The target was a cupin domain-containing protein from Solirubrobacter.

Its sequence: MTSFHRLDQLTPTQAFPGISFRHVHGEQLTFSVFELEPDAELPRHSHHNEQAGLCTRGSLTFSTADGDKEVGPGEIWMIPAHEEHGGRSGPDGATVVEVFAPAREDWPR

The starting antibody Fv: VH: QVQLQQSGPELVRPGVSVKISCKGSGYTFKYHKMHWVKQSHAESLEWIGVIDPENGKKNYNQKFKDKATMTVDISSSTAYLELARLTSEDSAIYYCAREHEFQDFPAYWGQGTLVTVSS VL: DIVMTQTPKFLLVSAGDKVTITCKASQSVKFVLTWYQQKPGQSPKLLIYYATLRHTGVPDRFTGSGYGTDFTFTISTVQAEDLAVYFCQQGAEKPYTFGGGTKVEIK

Modelled complex:
């Protein structure tokens, strides 16, 4: 059954210092929106989920094996399952939409 | 709710091997890494290693590389720690611990398994 | 290996006192620093991860701070139930390593 949500009515969860998110679980995926404070650090990590993202505000610099890659509004990324990734938000922070498959059912509500 | 149930206490002779079990429930076992930690004294915790059940990848603390073997059985949702050629220095409480939701560190701990190596 | 130096080793305090425990890493671990509580006869329990974030259900009297090499754990108003050994642990570099523990007694 189709469900509808308002971002501002979802409970935020702090994932890392300076990084919070709001999310909705489906059966096969998790839809989420992350808010990153200016210069927030995302430690290198990995997970079993494939991850796709879109930047809607600000900037985020990914750490990759081939060096850094900065993304801004309108830019999209795909991260394969188990691939280690990290990053840092820019001086104005960032807002990013991220989708995970399979769903991240172990996230708190 | 994440729950980790470890096998019971072991009293063994020097030179014997022991295999400790850790059964996970309340989560999808293959999606989360399992850590093992040794506690020799109230103030002595040592990280033994971590195993990823989904792909079998392991990382050992070099100190334990020739002592400990980590394995998993996904069908029974059970992680195992085998300790070889036991000596009195291996007498300790051994914990399994599942990784945290956001990063790979010991977050949810089993009750511990006491291993006593008799003199 | 990163050496975690935890001080003090022992604290005897009265209920209502502020408890402060420090951990110093031999090299930077940024904010990848965890605090555990181990009550007598129990396994360790996660209190704080990433130096400052409380795990779900942890009372707000438990706080952590620090970045890099110097970290502080505080119980703002200690209660009788907080009698435990407290450990820090760095998770920035394998092998993960623990501090030597701080035994907190209430009296």
């Amino acid at each position: 059954m189709t469900s509808f949500h308002r971002l501002d009515q979802l409970t935020p969860t702090q994932a890392f210092p300076g990084i919070s998110f709001r999310h909705v679980h489906g059966e096969q995926l998790t839809f989420s929106v992350f808010e990153l404070e200016p210069d927030a650090e995302l430690p290198r990590h990995s997970h079993h989920n494939e991850q796709a993202g879109l930047c809607t505000r600000g900037s985020l610099t990914f750490s990759t094996a081939d060096g850094d890659k900065e993304v801004g509004p309108g830019e999209i990324w795909m991260i394969p399952a188990h691939e280690e990734h990290g990053g840092r938000s820019g001086p104005d922070g960032a807002t990013v939409v991220e989708v995970f498959a399979p769903a991240r059912e172990d996230w708190p509500r | 709710q994440v729950q980790l149930q470890q096998s019971g206490p072991e009293l063994v002779r020097p030179g014997v091997s022991v295999k400790i079990s850790c059964k996970g429930s309340g989560y999808t076992f293959k999606y989360h890494k399992m850590h093992w930690v040794k506690q020799s004294h109230a103030e002595s915790l040592e990280w033994i290693g971590v195993i990823d059940p989904e792909n079998g990848k392991k990382n050992y603390n070099q100190k334990f590389k020739d002592k400990a073997t980590m394995t998993v059985d996904i069908s029974s949702s059970t992680a195992y720690l085998e300790l070889a050629r036991l000596t009195s220095e291996d007498s300790a409480i051994y914990y399994c611990a599942r990784e945290h939701e956001f990063q790979d560190f010991p977050a949810y701990w089993g009750q511990g398994t006491l291993v006593t190596v008799s003199s | 290996d990163i050496v975690m130096t935890q001080t003090p080793k022992f604290l005897l305090v009265s209920a209502g006192d502020k408890v402060t425990i420090t951990c110093k890493a031999s090299q930077s671990v940024k904010f990848v620093l965890t605090w555990y509580q181990q009550k007598p006869g129990q396994s360790p329990k996660l209190l704080i991860y990433y130096a400052t974030l409380r795990h779900t259900g942890v009372p707000d009297r438990f706080t952590g701070s620090g970045y890099g090499t110097d970290f502080t754990f505080t119980i703002s108003t200690v209660q009788a139930e907080d009698l435990a050994v407290y450990f820090c642990q760095q998770g920035a570099e394998k092998p993960y390593t623990f501090g030597g523990g701080t035994k907190v007694e209430i009296k």

Every structure and outcome here reflected a computer model's view of the interface, not a laboratory measurement.

Round one changed light Tyr96 to Trp, numbering sequentially along each chain. The tyrosine had no steady contact with the target. When the edit was introduced, the predicted complex was about as tight as before. Tryptophan made no lasting contact either, probably explaining the indifference, and the starting design stayed.

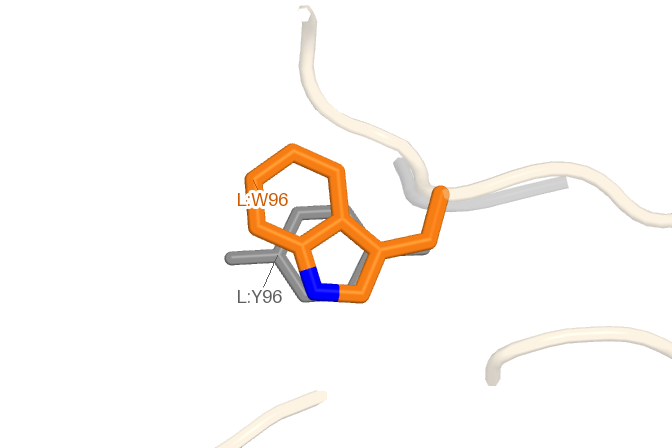
Light Tyr96 to Trp, old side chain gray and new orange, with no target residue near enough to appear in blue. Each close-up shows one of several predicted models, with close polar atoms joined by dashes; the text follows the consensus of the predictions, so the two can differ.

Round two combined heavy Tyr31 to Asp, heavy Phe102 to Trp and light Leu53 to Thr. On the target, the tyrosine had touched His48 and Pro102; the phenylalanine Ala15, Phe16, Phe21 and Trp107; and the leucine Gln14 and Phe16. Incorporating these was predicted to reduce affinity sharply. No reliable pose emerged, leaving the cause unclear, and the edits were dropped.

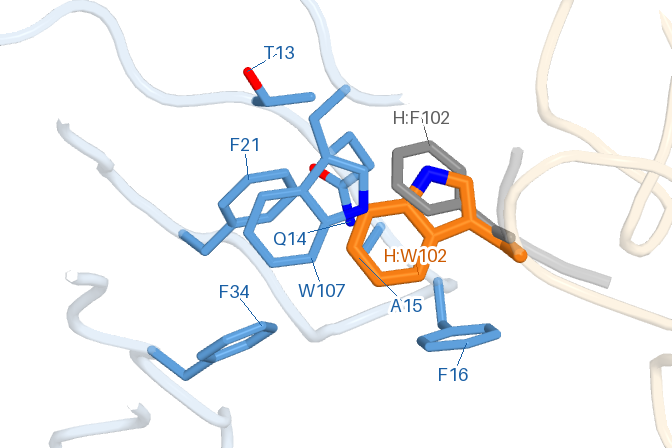
Heavy Phe102 to Trp, among target Ala15, Phe16, Phe21 and Trp107.

Round three tried heavy Tyr31 to Asn, heavy Phe102 to Arg and light Phe31 to Trp. Light Phe31 had rested against target Pro17, Glu41 and Pro43. In silico, affinity fell steeply, and the set was discarded. The antibody could not be placed confidently, perhaps because three contacting rings changed together.

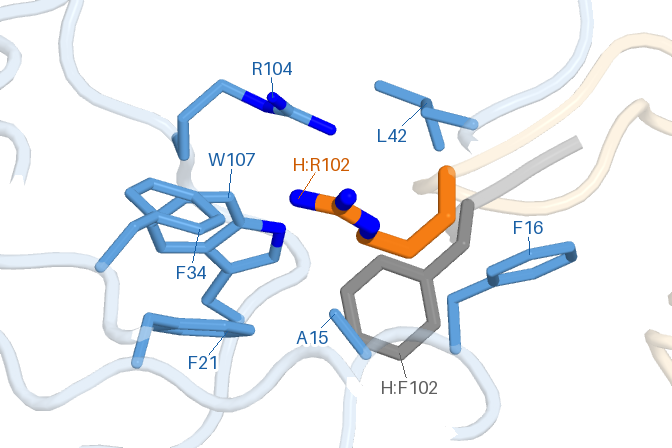
Heavy Phe102 to Arg, near target Phe16, Phe21, Arg104 and Trp107.

Round four brought heavy Asn55 to Ile, heavy His100 to Phe and light Gly91 to Ser. The asparagine had grazed target His82, while the others lacked steady contacts. Once the binder took these on, its predicted engagement was enhanced, making this the best design so far. Isoleucine packed against target His82, plausibly offering that ring more nonpolar surface, though no edit could be credited alone. Heavy Phe102 shifted from target Ala15 toward His47, His48 and Arg104.

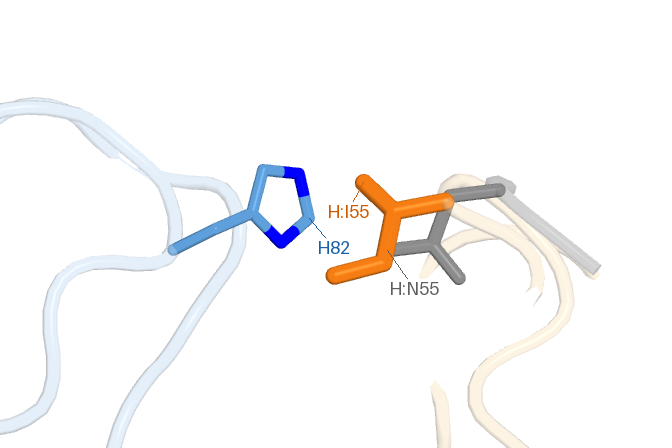
Heavy Asn55 to Ile, beside target His82.

Round five made heavy Tyr31 to Leu, light Val32 to Tyr and light Leu53 to Phe. These positions had touched, respectively, target His48, Pro43, and Gln14 with Phe16. When the edits went in, the modelled complex was weaker than the best design so far. The new light-chain rings added contacts, but heavy Thr28 and His32 lost hydrogen bonds to target Glu105, which may have outweighed the gains.

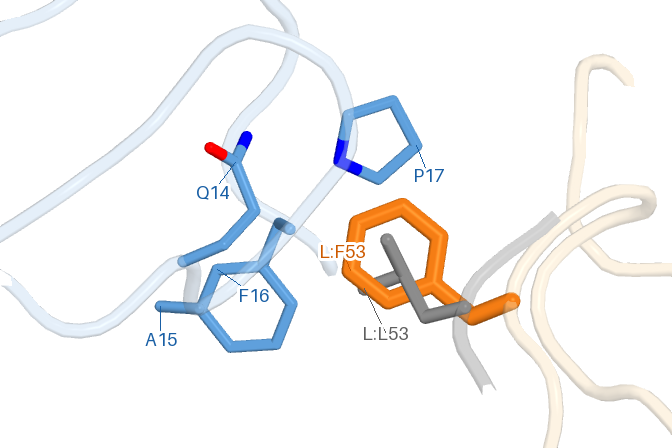
Light Leu53 to Phe, with target Gln14 through Pro17.

Round six changed heavy Lys33 to His, heavy Phe102 to Leu and light Thr52 to Arg. On the target, the lysine had hydrogen-bonded to Ser46, the phenylalanine had met His47, His48, Arg104 and Asp106, and the threonine had brushed Pro17. Incorporating them reduced predicted affinity. Leucine lay against target Ala15 and Trp107 and arginine against Pro17, while histidine lost the Ser46 bond, one possible cost.

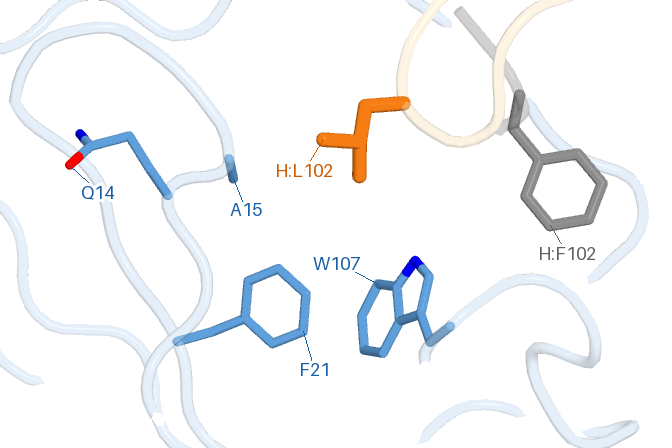
Heavy Phe102 to Leu, the old binder overlaid on the new pose, near target Ala15 and Trp107.

Round seven changed only heavy Asp52 to Thr, where the aspartate had just reached target His82. In silico, affinity hardly moved, and the edit was not kept. Threonine's contact was equally faint, suggesting that little depended on it at this stage.

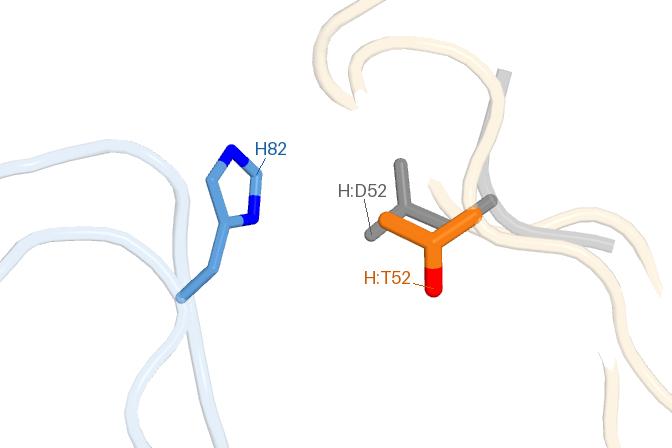
Heavy Asp52 to Thr, beside target His82.

Round eight took heavy Gln103 to Phe. The glutamine had leaned on target Phe16. With this edit aboard, engagement was predicted to be impaired. The ring kept that contact and reached target His45 as well, so the contacts offered no clear explanation.

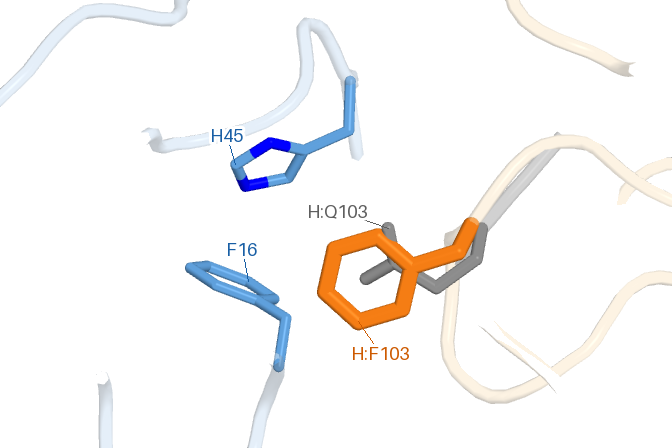
Heavy Gln103 to Phe, with target Phe16 and His45.

Round nine joined heavy Lys33 to Pro, heavy Glu99 to Gln and light Lys30 to Gly. The heavy lysine had bonded to target Ser46, the light lysine had formed a salt bridge with target Glu41, and the glutamate had no steady partner. When these were introduced, the predicted complex was far weaker, with no trustworthy pose. Removing both lysines' polar contacts may have contributed, as may proline's constraint on the backbone.

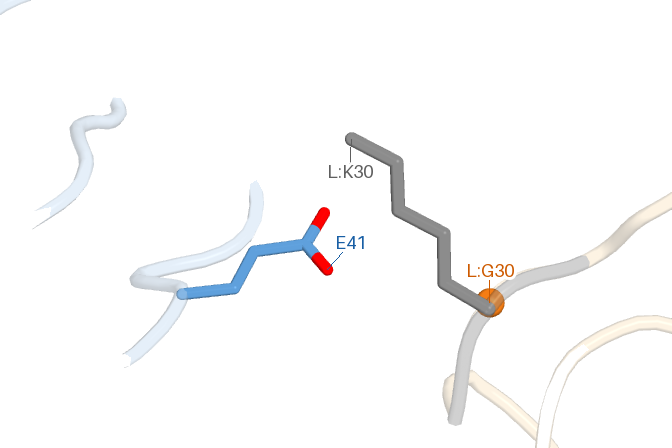
Light Lys30 to Gly, beside target Glu41.

Round ten tested light Phe31 to Trp alone, at the ring touching target Pro17, Glu41 and Pro43. Incorporating it cut predicted affinity severely. Tryptophan kept those partners and added target Phe16, but neighbouring light Val32 lost target Pro43. The larger ring perhaps disturbed a close fit, though the contacts hardly explained so large a drop.

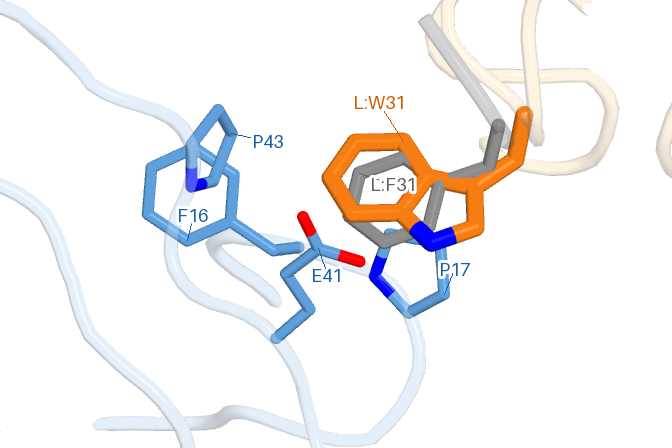
Light Phe31 to Trp, among target Phe16, Pro17, Glu41 and Pro43.

Round eleven tried heavy Ile55 to Ala, heavy Phe102 to His and light Leu53 to Glu. These had packed, respectively, against target His82, the patch around His47 and Arg104, and Gln14 with Phe16. In silico, affinity declined. Alanine still met target His82 and histidine hydrogen-bonded to Glu105, but glutamate only skimmed Gln14. A charged side chain probably suited target Phe16 poorly, although that edit was not isolated.

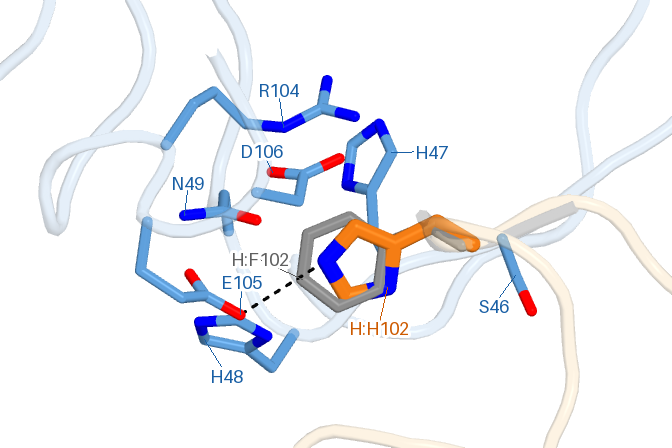
Heavy Phe102 to His, near target His47, Glu105 and Asp106.

Round twelve combined heavy Tyr31 to Leu, heavy Asp52 to Glu and heavy Phe102 to Trp. Both old rings had touched target His48, and the aspartate had grazed His82. Once the binder carried these, its expected engagement was badly impaired. No dependable pose remained to show why.

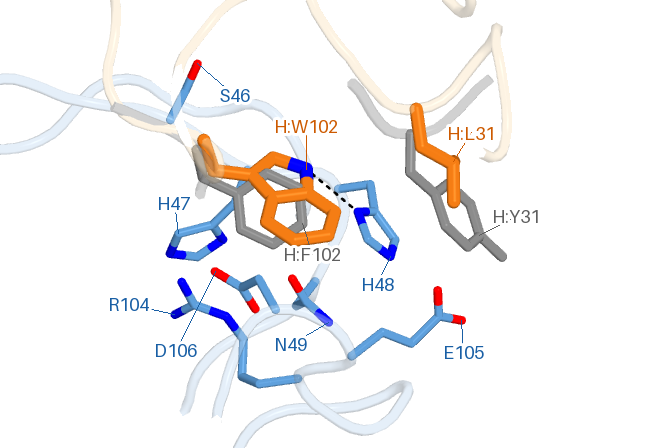
Heavy Phe102 to Trp and Tyr31 to Leu, near target His47, His48 and Arg104.

Round thirteen made heavy Phe102 to Ile, light Lys30 to His and light Leu53 to Met, at positions whose target partners included Arg104, Glu41 and Phe16, respectively. When they were introduced, the computed complex was about as tight, so round four's design stayed. Each replacement retained that partner, with a hydrogen bond to target Glu41 replacing the salt bridge, which apparently sufficed.

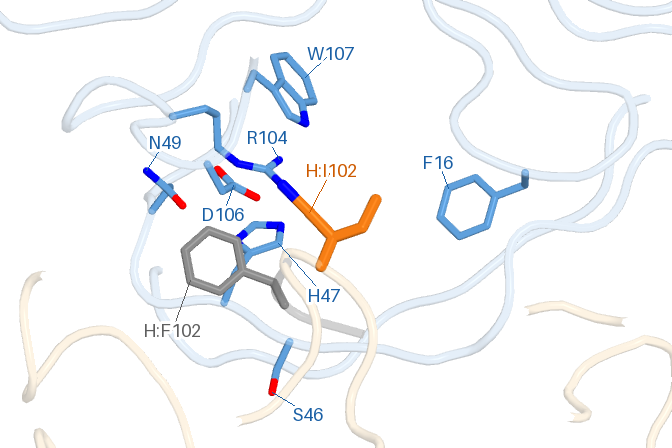
Heavy Phe102 to Ile, near target His47, Arg104 and Asp106.

Round fourteen changed heavy Phe102 to Gly alone, removing the ring that met target His47, His48, Arg104 and Asp106. Incorporating it boosted predicted affinity, and this became the best design so far. Glycine scarcely touched the target, but heavy Arg98 gained a salt bridge to target Asp106, and heavy Glu101 no longer crowded that like charge. Heavy Thr28 and Asp52 gained hydrogen bonds to target Glu105 and His82, respectively. A small, flexible residue likely let the surrounding loops settle better.

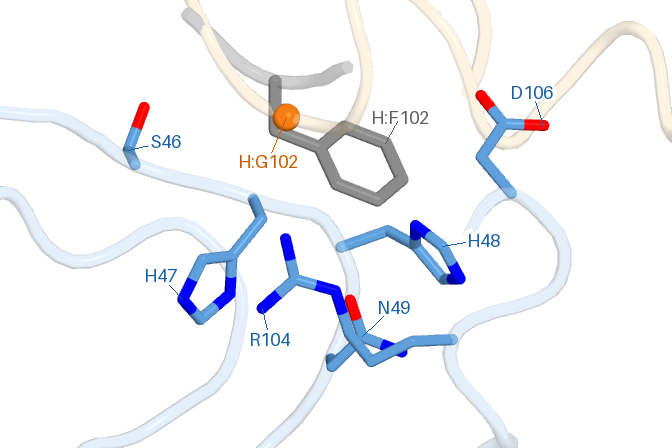
Heavy Phe102 to Gly, near target His47, His48, Arg104 and Asp106.

Round fifteen brought heavy His32 to Phe, light Leu33 to Val and light Ala92 to Tyr. Only the histidine had a steady contact, a hydrogen bond to target Glu105. In silico, affinity rose, and all three were carried forward. Phenylalanine packed against target Glu105 and Asp106, while heavy Glu101 gained a salt bridge to target Arg104 and a backbone hydrogen bond to Asp106. Better seating on that loop seemed the likely reason. The new light residues made no steady contact but could have helped indirectly.

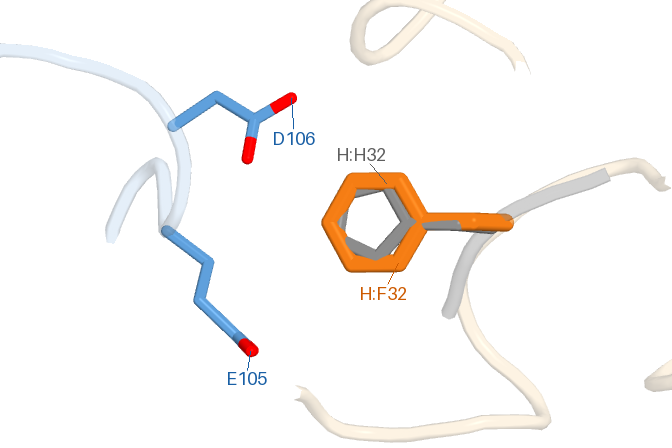
Heavy His32 to Phe, with target Glu105 and Asp106.

Round sixteen took light Phe31 to Leu, again at the ring against target Pro17, Glu41 and Pro43. With this edit, predicted engagement was impaired relative to the best design so far. Leucine held the first two partners but lost target Pro43, suggesting that it was too small to span the patch.

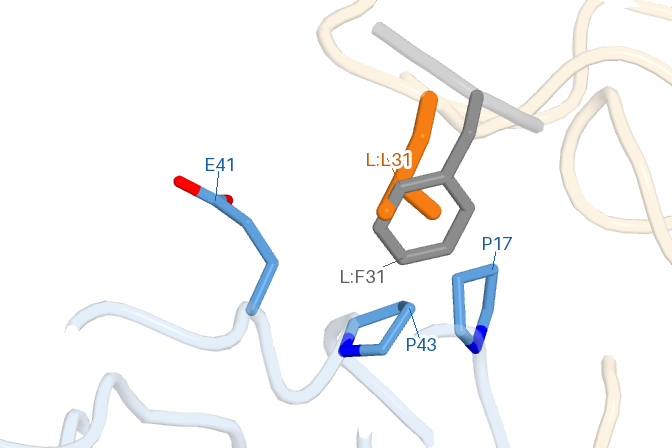
Light Phe31 to Leu, with target Pro17, Glu41 and Pro43.

Round seventeen changed heavy Phe32 to Leu, heavy Lys33 to Trp and heavy Tyr108 to Trp. On the target, the phenylalanine had covered Glu105 and Asp106, the lysine had bonded to Ser46, and the tyrosine had brushed Asp106. When these went in, the modelled complex was weaker. Heavy Trp108 packed against target Asp106, but leucine lost that residue and the Ser46 bond disappeared. Either loss could have mattered.

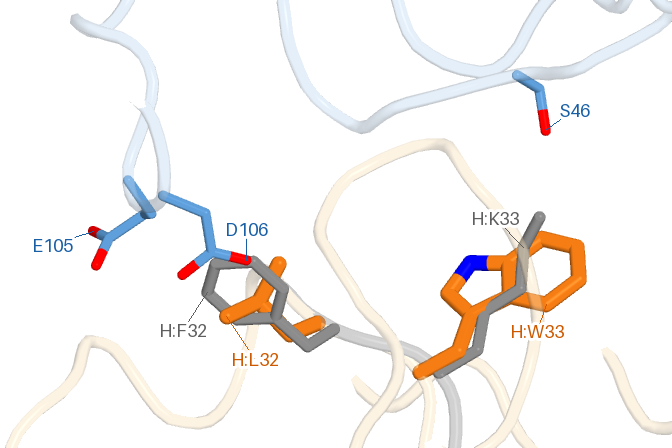
Heavy Phe32 to Leu and Lys33 to Trp, with target Ser46, Glu105 and Asp106.

Round eighteen combined heavy Gly102 to Thr, heavy Gln103 to Tyr and light Tyr50 to Ile. On the target, the glycine had skimmed His45 through His47, the glutamine had touched Phe16, and the tyrosine had covered Phe16, Pro17 and Pro43. Incorporating them reduced expected affinity. Threonine hydrogen-bonded to target Arg104 and the new tyrosine to the backbone of Ala15. However, heavy Glu101 lost its hold on target Arg104 and isoleucine missed target Pro43, plausibly a poor trade.

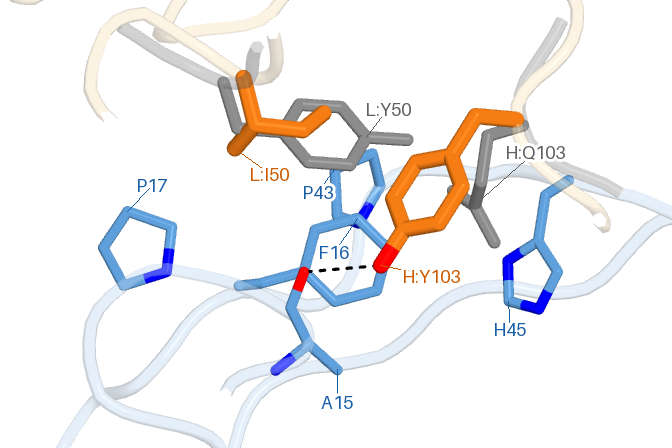
Light Tyr50 to Ile and heavy Gln103 to Tyr, near target Ala15, Phe16, Pro17 and Pro43.

The overall best was round fifteen's design, predicted to bind far better than the start, with a confidently modelled interface. It carried heavy His32 to Phe, Asn55 to Ile, His100 to Phe and Phe102 to Gly, plus light Leu33 to Val, Gly91 to Ser and Ala92 to Tyr.

Its sequence: VH: QVQLQQSGPELVRPGVSVKISCKGSGYTFKYFKMHWVKQSHAESLEWIGVIDPEIGKKNYNQKFKDKATMTVDISSSTAYLELARLTSEDSAIYYCAREFEGQDFPAYWGQGTLVTVSS VL: DIVMTQTPKFLLVSAGDKVTITCKASQSVKFVVTWYQQKPGQSPKLLIYYATLRHTGVPDRFTGSGYGTDFTFTISTVQAEDLAVYFCQQSYEKPYTFGGGTKVEIK

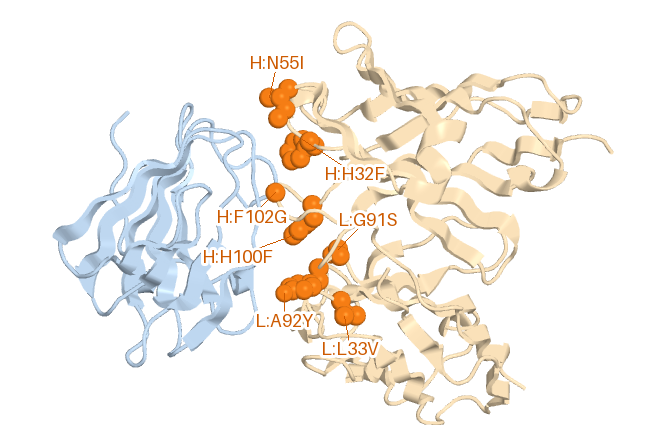
The whole final complex, target pale blue and binder pale orange, with side chains that differ from the start as orange spheres.

So what did this target want? Along its loop from Arg104 to Asp106, the predictions favored complementary charges from heavy Glu101 and Arg98, hydrogen bonds from heavy Thr28, and a ring at heavy 32. Glycine at heavy 102 was the only edit to help on its own. The favored design also set heavy Tyr31 on target His48 and heavy Lys33 on target Ser46, and surrounded target His82 with acidic heavy Asp52 and Glu54 and nonpolar heavy Ile55, though most of these were never tested singly.

Around target Phe16, Pro17 and Pro43, the predictions favored nonpolar packing from light Phe31, Tyr50 and Leu53, with hydrogen-bond donors at light 30 and 67 facing target Glu41. They argued against tryptophan or leucine at light 31 and phenylalanine at heavy 103 and, less directly, against replacing heavy Tyr31 or Lys33. Above all, they favored fit over bulk, since a larger side chain often added contacts while predicted binding weakened.